# Shaping a nanobody against an ABM domain protein

The target is an ABM domain-containing protein from Chloroflexota, and the sequence used here may be just one domain of it.

Target sequence: MGIRLVVSMQALPGKREVFIEESRQNAARVQNEKGCIEFKYLQDIEDPDNFILLENWADQESLELHWEGLRSRPPRSEEIRIMHGMERYEYTEGN

Starting nanobody: DVQLVESGGGLVHPGGSLRLSCAASGRGLFFSGMGWFRQAPGKDREFVAAIDNTLRKTYYADSVQGRFTISRDNDKNSVYLQMNSLKPEDTAVYYCAAAFYAYDVRDAKDYKYWGRGTQVTVSS

Folding the sequences together gives this model.
Amino acid sequence: MGIRLVVSMQALPGKREVFIEESRQNAARVQNEKGCIEFKYLQDIEDPDNFILLENWADQESLELHWEGLRSRPPRSEEIRIMHGMERYEYTEGN
Amino acid sequence: DVQLVESGGGLVHPGGSLRLSCAASGRGLFFSGMGWFRQAPGKDREFVAAIDNTLRKTYYADSVQGRFTISRDNDKNSVYLQMNSLKPEDTAVYYCAAAFYAYDVRDAKDYKYWGRGTQVTVSS
């Protein structure tokens, strides 16, 4: 059973480029984690400060390992972006 | 916008029980952290109980361990606090809190969304 996360974020005024660069580095790190099927940032074409992060994890265990790893890293600064939504979907392959 | 609405507070005698409820607006949202904090008059806000919804793990302040139970509704963005064996020192305003991204669910600074609070009074 896979897990899809959809995370809604907005870069703060003047912080778009910093957010993009940090996000690129974050995606590069996470793509190699166990059970990571997709970890991709997408930019809103009508509001370039708005972003969606699409995560796809093979199972709950893999997501938990990823989450534990986040607790060992410095938190991202609220000075560069606001997180304003997160959705979680559970699915079976091929549905 | 996210809104949190607490209910279930009230006046009880020592040794009594109350069940607090907190409902988050915005169906379909997933919060990695949801929890309860409390503030007594003249004191700082303190951690009571929290769920890390990503790790599926619960945490309790030492002062409430064994007496309070936090739970959630898997089908809804609701969290509950069952408070048993209440003591006068449990008297406080209890606040529900939620975060999409909480690194330490016991740390109030990790929470962006807060309810208005519900009064719990335990008097002999």
């Amino acid at each position: 059973m896979g897990i899809r996360l959809v995370v809604s974020m907005q870069a703060l005024p003047g912080k778009r480029e910093v957010f993009i660069e940090e996000s690129r580095q974050n995606a590069a790190r996470v793509q190699n984690e166990k059970g990571c099927i997709e970890f991709k940032y997408l930019q809103d074409i009508e509001d370039p400060d708005n972003f969606i992060l699409l995560e796809n994890w093979a199972d709950q265990e893999s997501l938990e390992l990823h989450w534990e790893g986040l607790r060992s890293r410095p938190p991202r600064s609220e000075e560069i972006r606001i997180m304003h939504g997160m959705e979680r979907y559970e699915y079976t392959e091929g549905n | 916008d996210v809104q949190l609405v607490e209910s279930g507070g009230g006046l009880v005698h020592p040794g009594g029980s109350l069940r607090l409820s907190c409902a988050a607006s915005g169906r379909g949202l997933f919060f990695s952290g949801m929890g309860w904090f409390r503030q007594a008059p003249g004191k700082d806000r303190e951690f009571v109980a929290a769920i890390d919804n990503t790790l599926r793990k619960t945490y309790y302040a030492d002062s409430v361990q064994g007496r309070f139970t936090i739970s959630r509704d898997n089908d809804k963005n609701s969290v509950y606090l069952q408070m048993n064996s209440l003591k006068p020192e449990d008297t406080a305003v209890y606040y529900c809190a939620a975060a999409f991204y909480a690194y330490d669910v016991r740390d109030a600074k990790d929470y962006k969304y807060w309810g208005r609070g519900t009064q719990v009074t335990v008097s002999s």

The site combines a helical face (Q60, L63, E64, W67, E68, L70, R71), a loop (R73 to P75) and a strand (M83 to R88). Numbering runs sequentially along each chain, without an antibody scheme. All structures and binding effects here are calculated, and experiments would be needed to confirm them. Each step changes the nanobody and is compared with the baseline, the best design so far.

1. What does V105L, a slightly larger side chain in CDR3, do? It is predicted to boost binding and becomes the baseline. Valine has no steady target contact, and leucine only grazes the target's R71. Elsewhere, the binder's K57 gains a salt bridge with E68, its Y103 trades packing on L70 for a hydrogen bond to the R73 backbone, and its R106 no longer sits near the like-charged R71. The benefit may therefore be indirect.

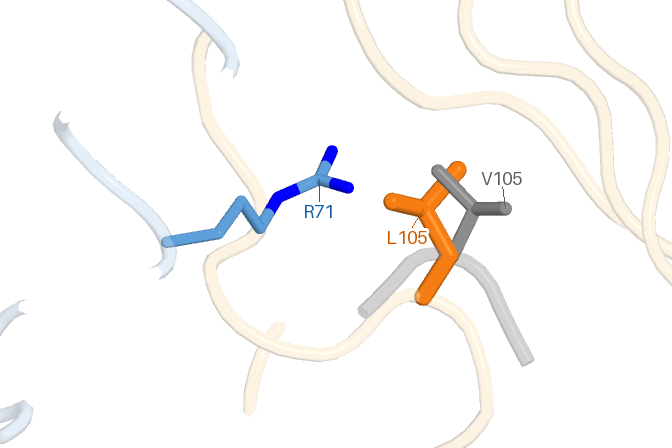
V105L beside the target's R71, with the old side chain gray, the new one orange and target residues blue. Dashes in these pictures mark polar contacts in a single prediction; the description keeps to bonds found in a majority of the models.

2. How does Y103R fare in the same loop? Predicted binding diminishes, so tyrosine stays. Arginine keeps the hydrogen bonds to the target backbone at R71 and R73 and adds L70, but gives up the ring's packing on R73 and P74. The binder also loses L55's contact with W67 and the K57 salt bridge. In this setting, those losses seem to outweigh the gain.

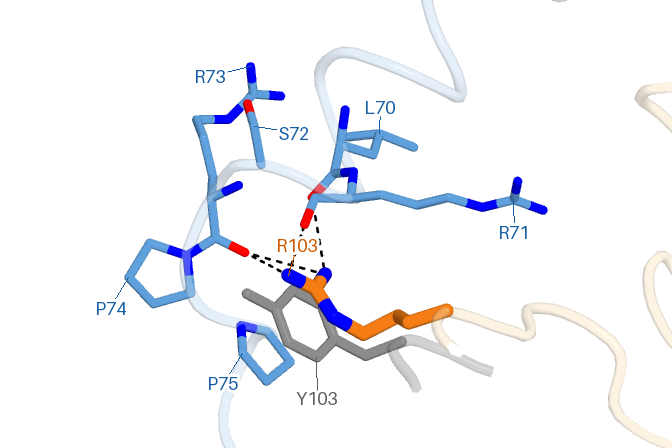
Y103R with target residues L70 to P75.

3. What about G28H in CDR1? This change is predicted to diminish binding and is dropped. Like glycine, histidine only brushes the target's M86 and E87. Farther off, the binder's Y103 regains L70 and loses its bond to R73. The local contacts offer no clear explanation.

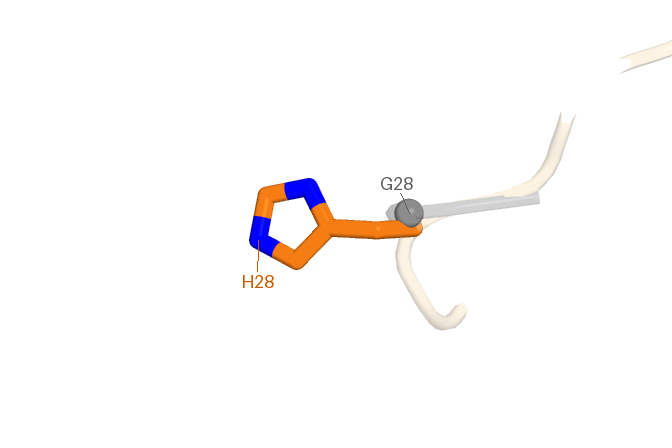
G28H, with no target residue near enough to be drawn.

4. What happens with L55F in CDR2? Predicted binding diminishes sharply, and leucine stays. The ring covers the target's E64, W67 and E68, as leucine does, and also reaches R71. However, the binder's F30 loses E87, its T54 loses L63, and the K57 salt bridge disappears. A ring may fit this patch of helix only at its neighbors' expense.

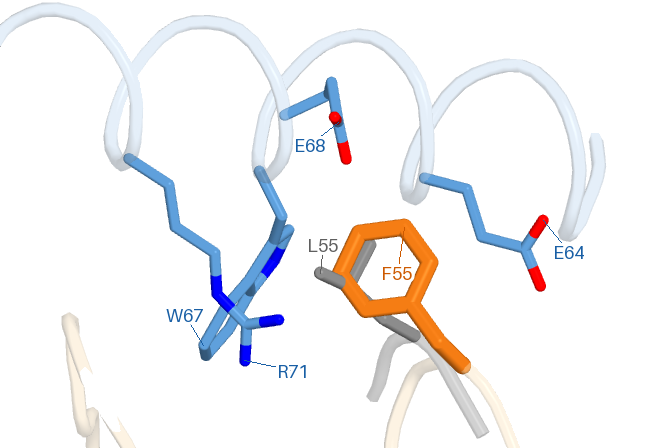
L55F with the target's E64, W67, E68 and R71.

5. How do G28N/D52N/L55K/F100L work together? They are predicted to diminish binding greatly and are discarded. No reliable bound structure emerges, so only the old contacts can guide us. The binder's D52 loses the charge that pairs with the target's R71, L55 becomes charged where it lies on W67, and F100 loses the ring that covers M83 to M86. Any of these could contribute.

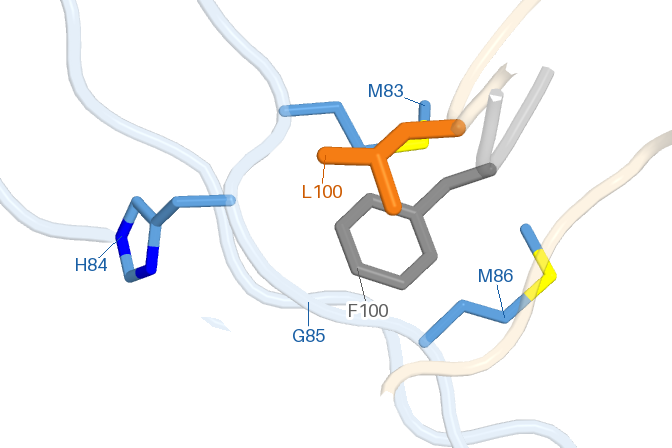
F100L with target residues M83 to M86, the variant overlaid on the earlier design's pose.

6. What comes of F30E/L55V? The baseline holds, as the pair is predicted to diminish binding severely. The variant has no dependable placement. In the baseline, F30 lies along the target's M86, E87 and R88, so glutamate would put a negative charge near E87. Valine would have less reach across the helix than leucine. Their effects cannot be separated here.

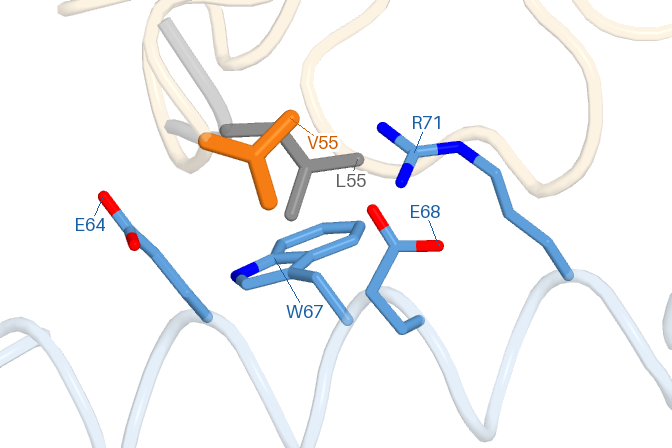
L55V with the target's E64, W67, E68 and R71.

7. And G28N/S32I/T54V/K57R, spread over CDR1 and CDR2? Binding is predicted to diminish steeply, and none is kept. The binding geometry is again uncertain. The baseline's small S32 hydrogen-bonds to the target's W67, which isoleucine's side chain cannot do, while T54 rests on L63 and W67 and K57 pairs with E68. Crowding near W67 is possible but unproven.

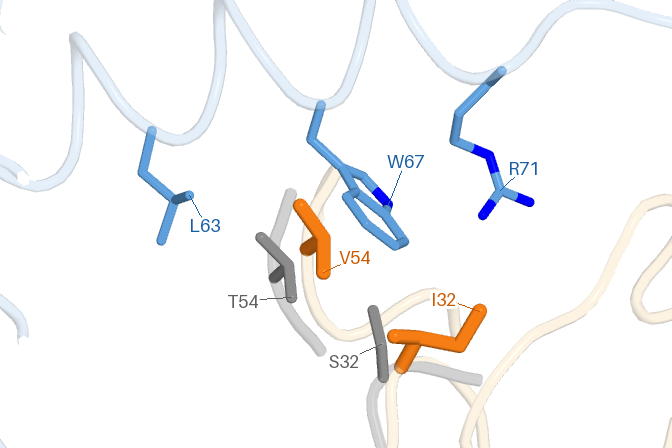
T54V and S32I with the target's L63, W67 and R71.

8. What does L55H do on its own? It is predicted to diminish binding heavily, so leucine remains. With this change alone, the complex can no longer be modelled with confidence. Leucine offers a flexible, nonpolar surface to the target's W67 and the stems of E64 and E68. A flat, polar ring probably matches that surface poorly.

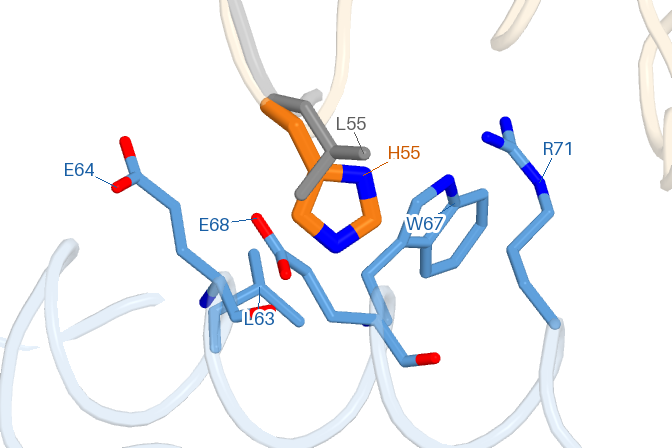
L55H with the target's L63, E64, W67, E68 and R71, overlaid on the earlier design's pose.

9. How does CDR3 respond to F100Y/Y103T? Predicted binding diminishes by a wide margin, and the pair is set aside. Y100 still covers the target's M83 to M86, but the short T103 loses the bonds and most of the packing that tyrosine has with R71 to P75. New backbone bonds from CDR1 to M86 and an R56 salt bridge with E64 do not compensate. Position 103 is the likelier cause, though neither change is tested alone.

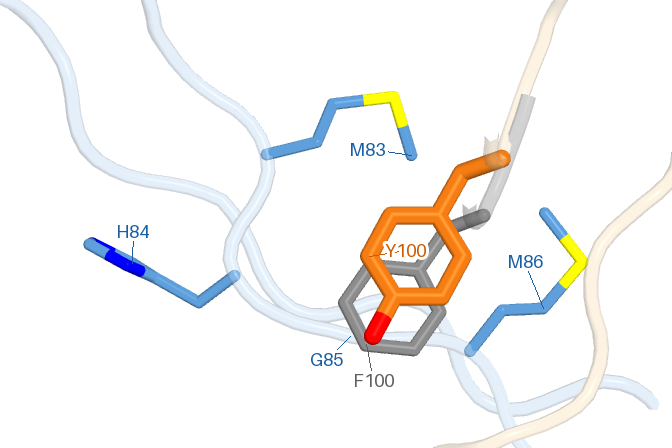
F100Y with target residues M83 to M86.

10. What follows from F30Y/Y101F, which adds a hydroxyl in CDR1 and removes one in CDR3? The pair is predicted to boost binding and joins the baseline. Y30 keeps the backbone bond to the target's M86 and the packing along the strand. F101 stays on W67 and L70 while exchanging M83 for R71, and Y103 lets go of R73. A nonpolar ring plausibly suits W67 and L70, but either change could supply the gain.

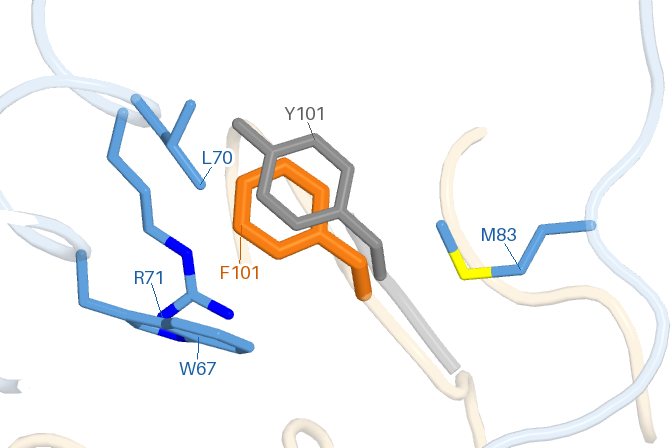
Y101F with the target's W67, L70, R71 and M83.

11. Where does G28Q/T54V/F100L/K112L lead? Predicted binding diminishes, leaving the baseline in place. L100 no longer reaches the target's M86, V54 slips off L63, and L112 cannot make lysine's hydrogen bond to the M83 backbone. Q28 just grazes E87. The binder's R27 gains a bond to the H84 backbone, but thinner contact elsewhere may outweigh it.

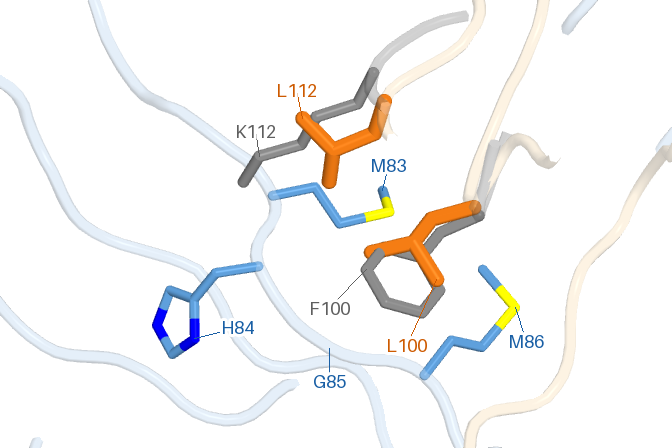
F100L and K112L with target residues M83 to M86.

12. What is the effect of G28Y? It is predicted to diminish binding strongly, and glycine stays. Tyrosine adds packing on the target's E87 and Y89, while the binder's Y103 gains a bond to the R76 backbone and its S32 loses the bond to W67. These contacts hardly explain so large a drop. As with histidine, a ring here may disturb CDR1's shape.

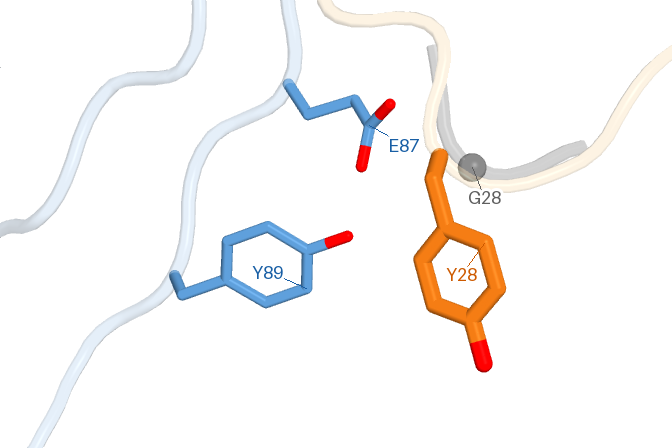
G28Y with the target's E87 and Y89.

13. How does D52N/L55V/R56A/Y113L turn out? The set is predicted to diminish binding drastically and is not kept. No convincing complex forms in the model. The changes remove D52's charge pairing with the target's R71, shorten L55, and trim R56 where it meets Q60. Y113 only skims H84. Alanine would ease R56's possible repulsion with the target's R88, but no benefit shows in this company.

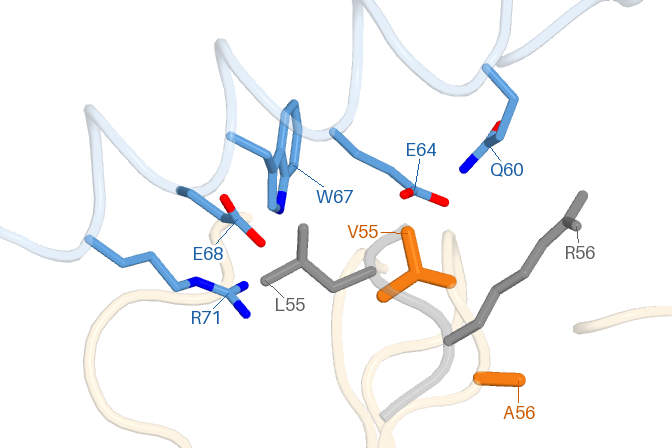
L55V and R56A with the target's Q60, E64, W67, E68 and R71, overlaid on the earlier design's pose.

14. What does G28N/S32P/T54I/L105I bring? Predicted binding is essentially unchanged, and the baseline stands. N28 settles on the target's E87. P32 gives up serine's bond to W67 but packs on both W67 and M86, while the binder's D52 gains a bond to W67. I54 and I105 reproduce the old contacts. The changes may each be mild, or they may cancel.

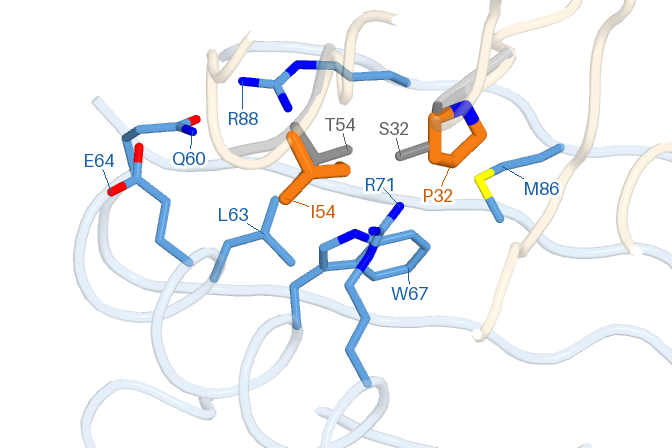
T54I and S32P with the target's Q60, L63, E64, W67, R71, M86 and R88.

15. What about R56E/Y103R? Together they are predicted to diminish binding, so neither is adopted. E56 removes the like-charge pairing with the target's R88 but also loses Q60, leaving it without a steady contact. R103 bonds to the backbone of L70, R71 and R73 and leaves P74. The binder's L55 comes off W67, as in step 2, and S32's bond to W67 goes too, which may explain the cost.

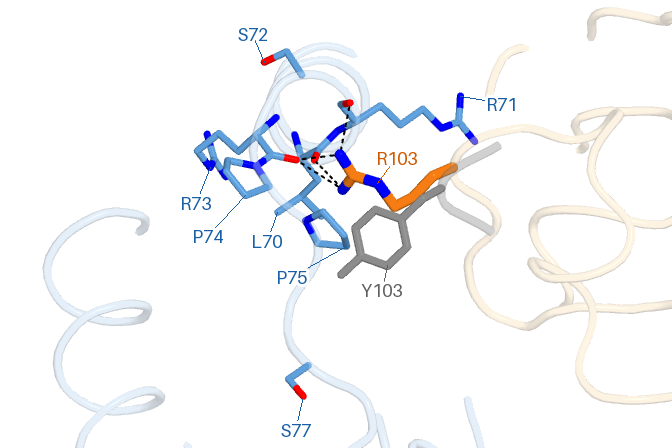
Y103R with target residues L70 to P75 and S77.

16. What happens when L105A shortens this CDR3 side chain? Binding is predicted to diminish, and leucine is retained. Both residues merely brush the target's R71, yet with alanine the binder loses F101's packing on R71, K112's bond to M83 and S32's bond to W67. Together with step 1, this suggests that bulk here supports the loop's shape.

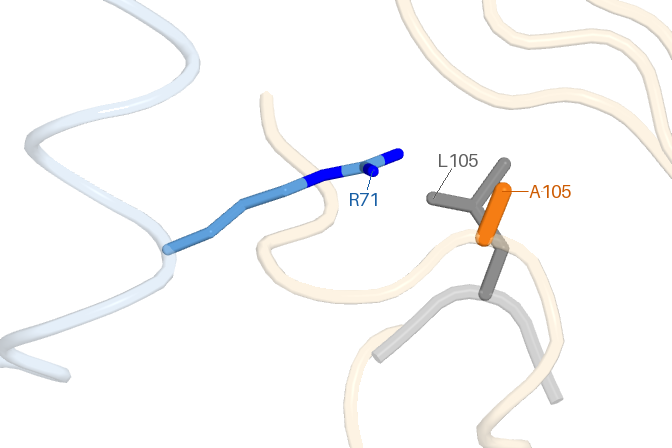
L105A beside the target's R71.

17. How does G33A/T54V/Y103R/K112Q perform? The combination is predicted to boost binding and becomes the baseline. A33 has no steady target contact, V54 preserves threonine's contacts, and Q112 keeps the bond to the target's M83 backbone. R103 hydrogen-bonds with L70, R71 and R73, this time without L55 leaving W67. F101 regains M83, although S32's hydrogen bond and K57's salt bridge are lost. T54V and Y103R both appear in earlier setbacks, so context seems to matter, and no single change earns the credit.

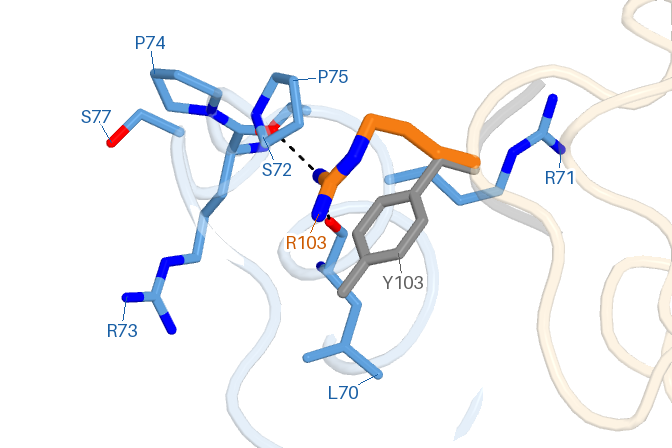
Y103R with the target's L70 to P75 and S77.

18. What do S32Y/F100Q do? They are predicted to diminish binding substantially and are rejected. The model finds no trustworthy placement. Tyrosine could crowd the target's W67, where serine fits, and glutamine replaces the ring over M83 to M86 with a flexible polar chain. Either could be responsible.

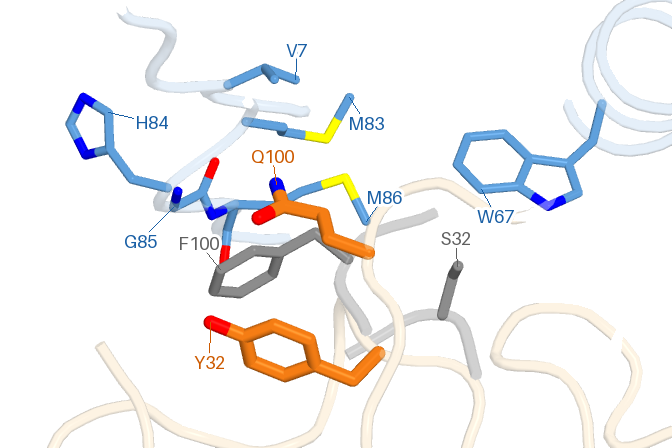
F100Q and S32Y with the target's V7, W67 and M83 to M86, overlaid on the earlier design's pose.

The best design overall comes from step 17 and carries F30Y/G33A/T54V/Y101F/Y103R/V105L/K112Q. Its interface is modelled with confidence, and it is predicted to bind far better than the starting nanobody.

Final nanobody: DVQLVESGGGLVHPGGSLRLSCAASGRGLYFSAMGWFRQAPGKDREFVAAIDNVLRKTYYADSVQGRFTISRDNDKNSVYLQMNSLKPEDTAVYYCAAAFFARDLRDAKDYQYWGRGTQVTVSS

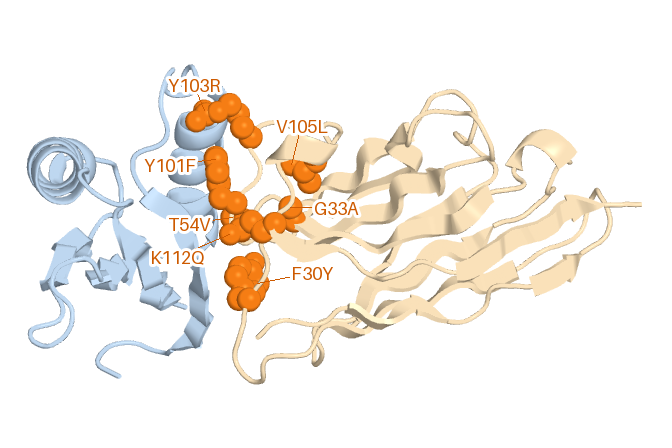
The final complex, with the target pale blue, the binder pale orange and side chains that differ from the start as orange spheres.

So what does this target want? The predictions favor close, mostly nonpolar packing around its W67: leucine at binder position 55, phenylalanine at 101, a compact residue at 32 and a branched one at 54. Along the target's strand, they favor aromatic rings at 30 and 100 and a hydrogen bond donor at 112, though these preferences rest on combined changes.

The binder's D52 and Y59 provide polar partners for the target's R71. Position 103 appears to need a long side chain that reaches the target's loop, with tyrosine or arginine favored depending on the other changes. Leucine at 105 is predicted to help despite little direct contact.

The clearest things to avoid are rings at 28, replacing L55 and shrinking L105. Combinations that put bulk at 32 or remove D52's charge also fare poorly. Extra contacts alone are a weak guide, since several changes add them and still diminish predicted binding.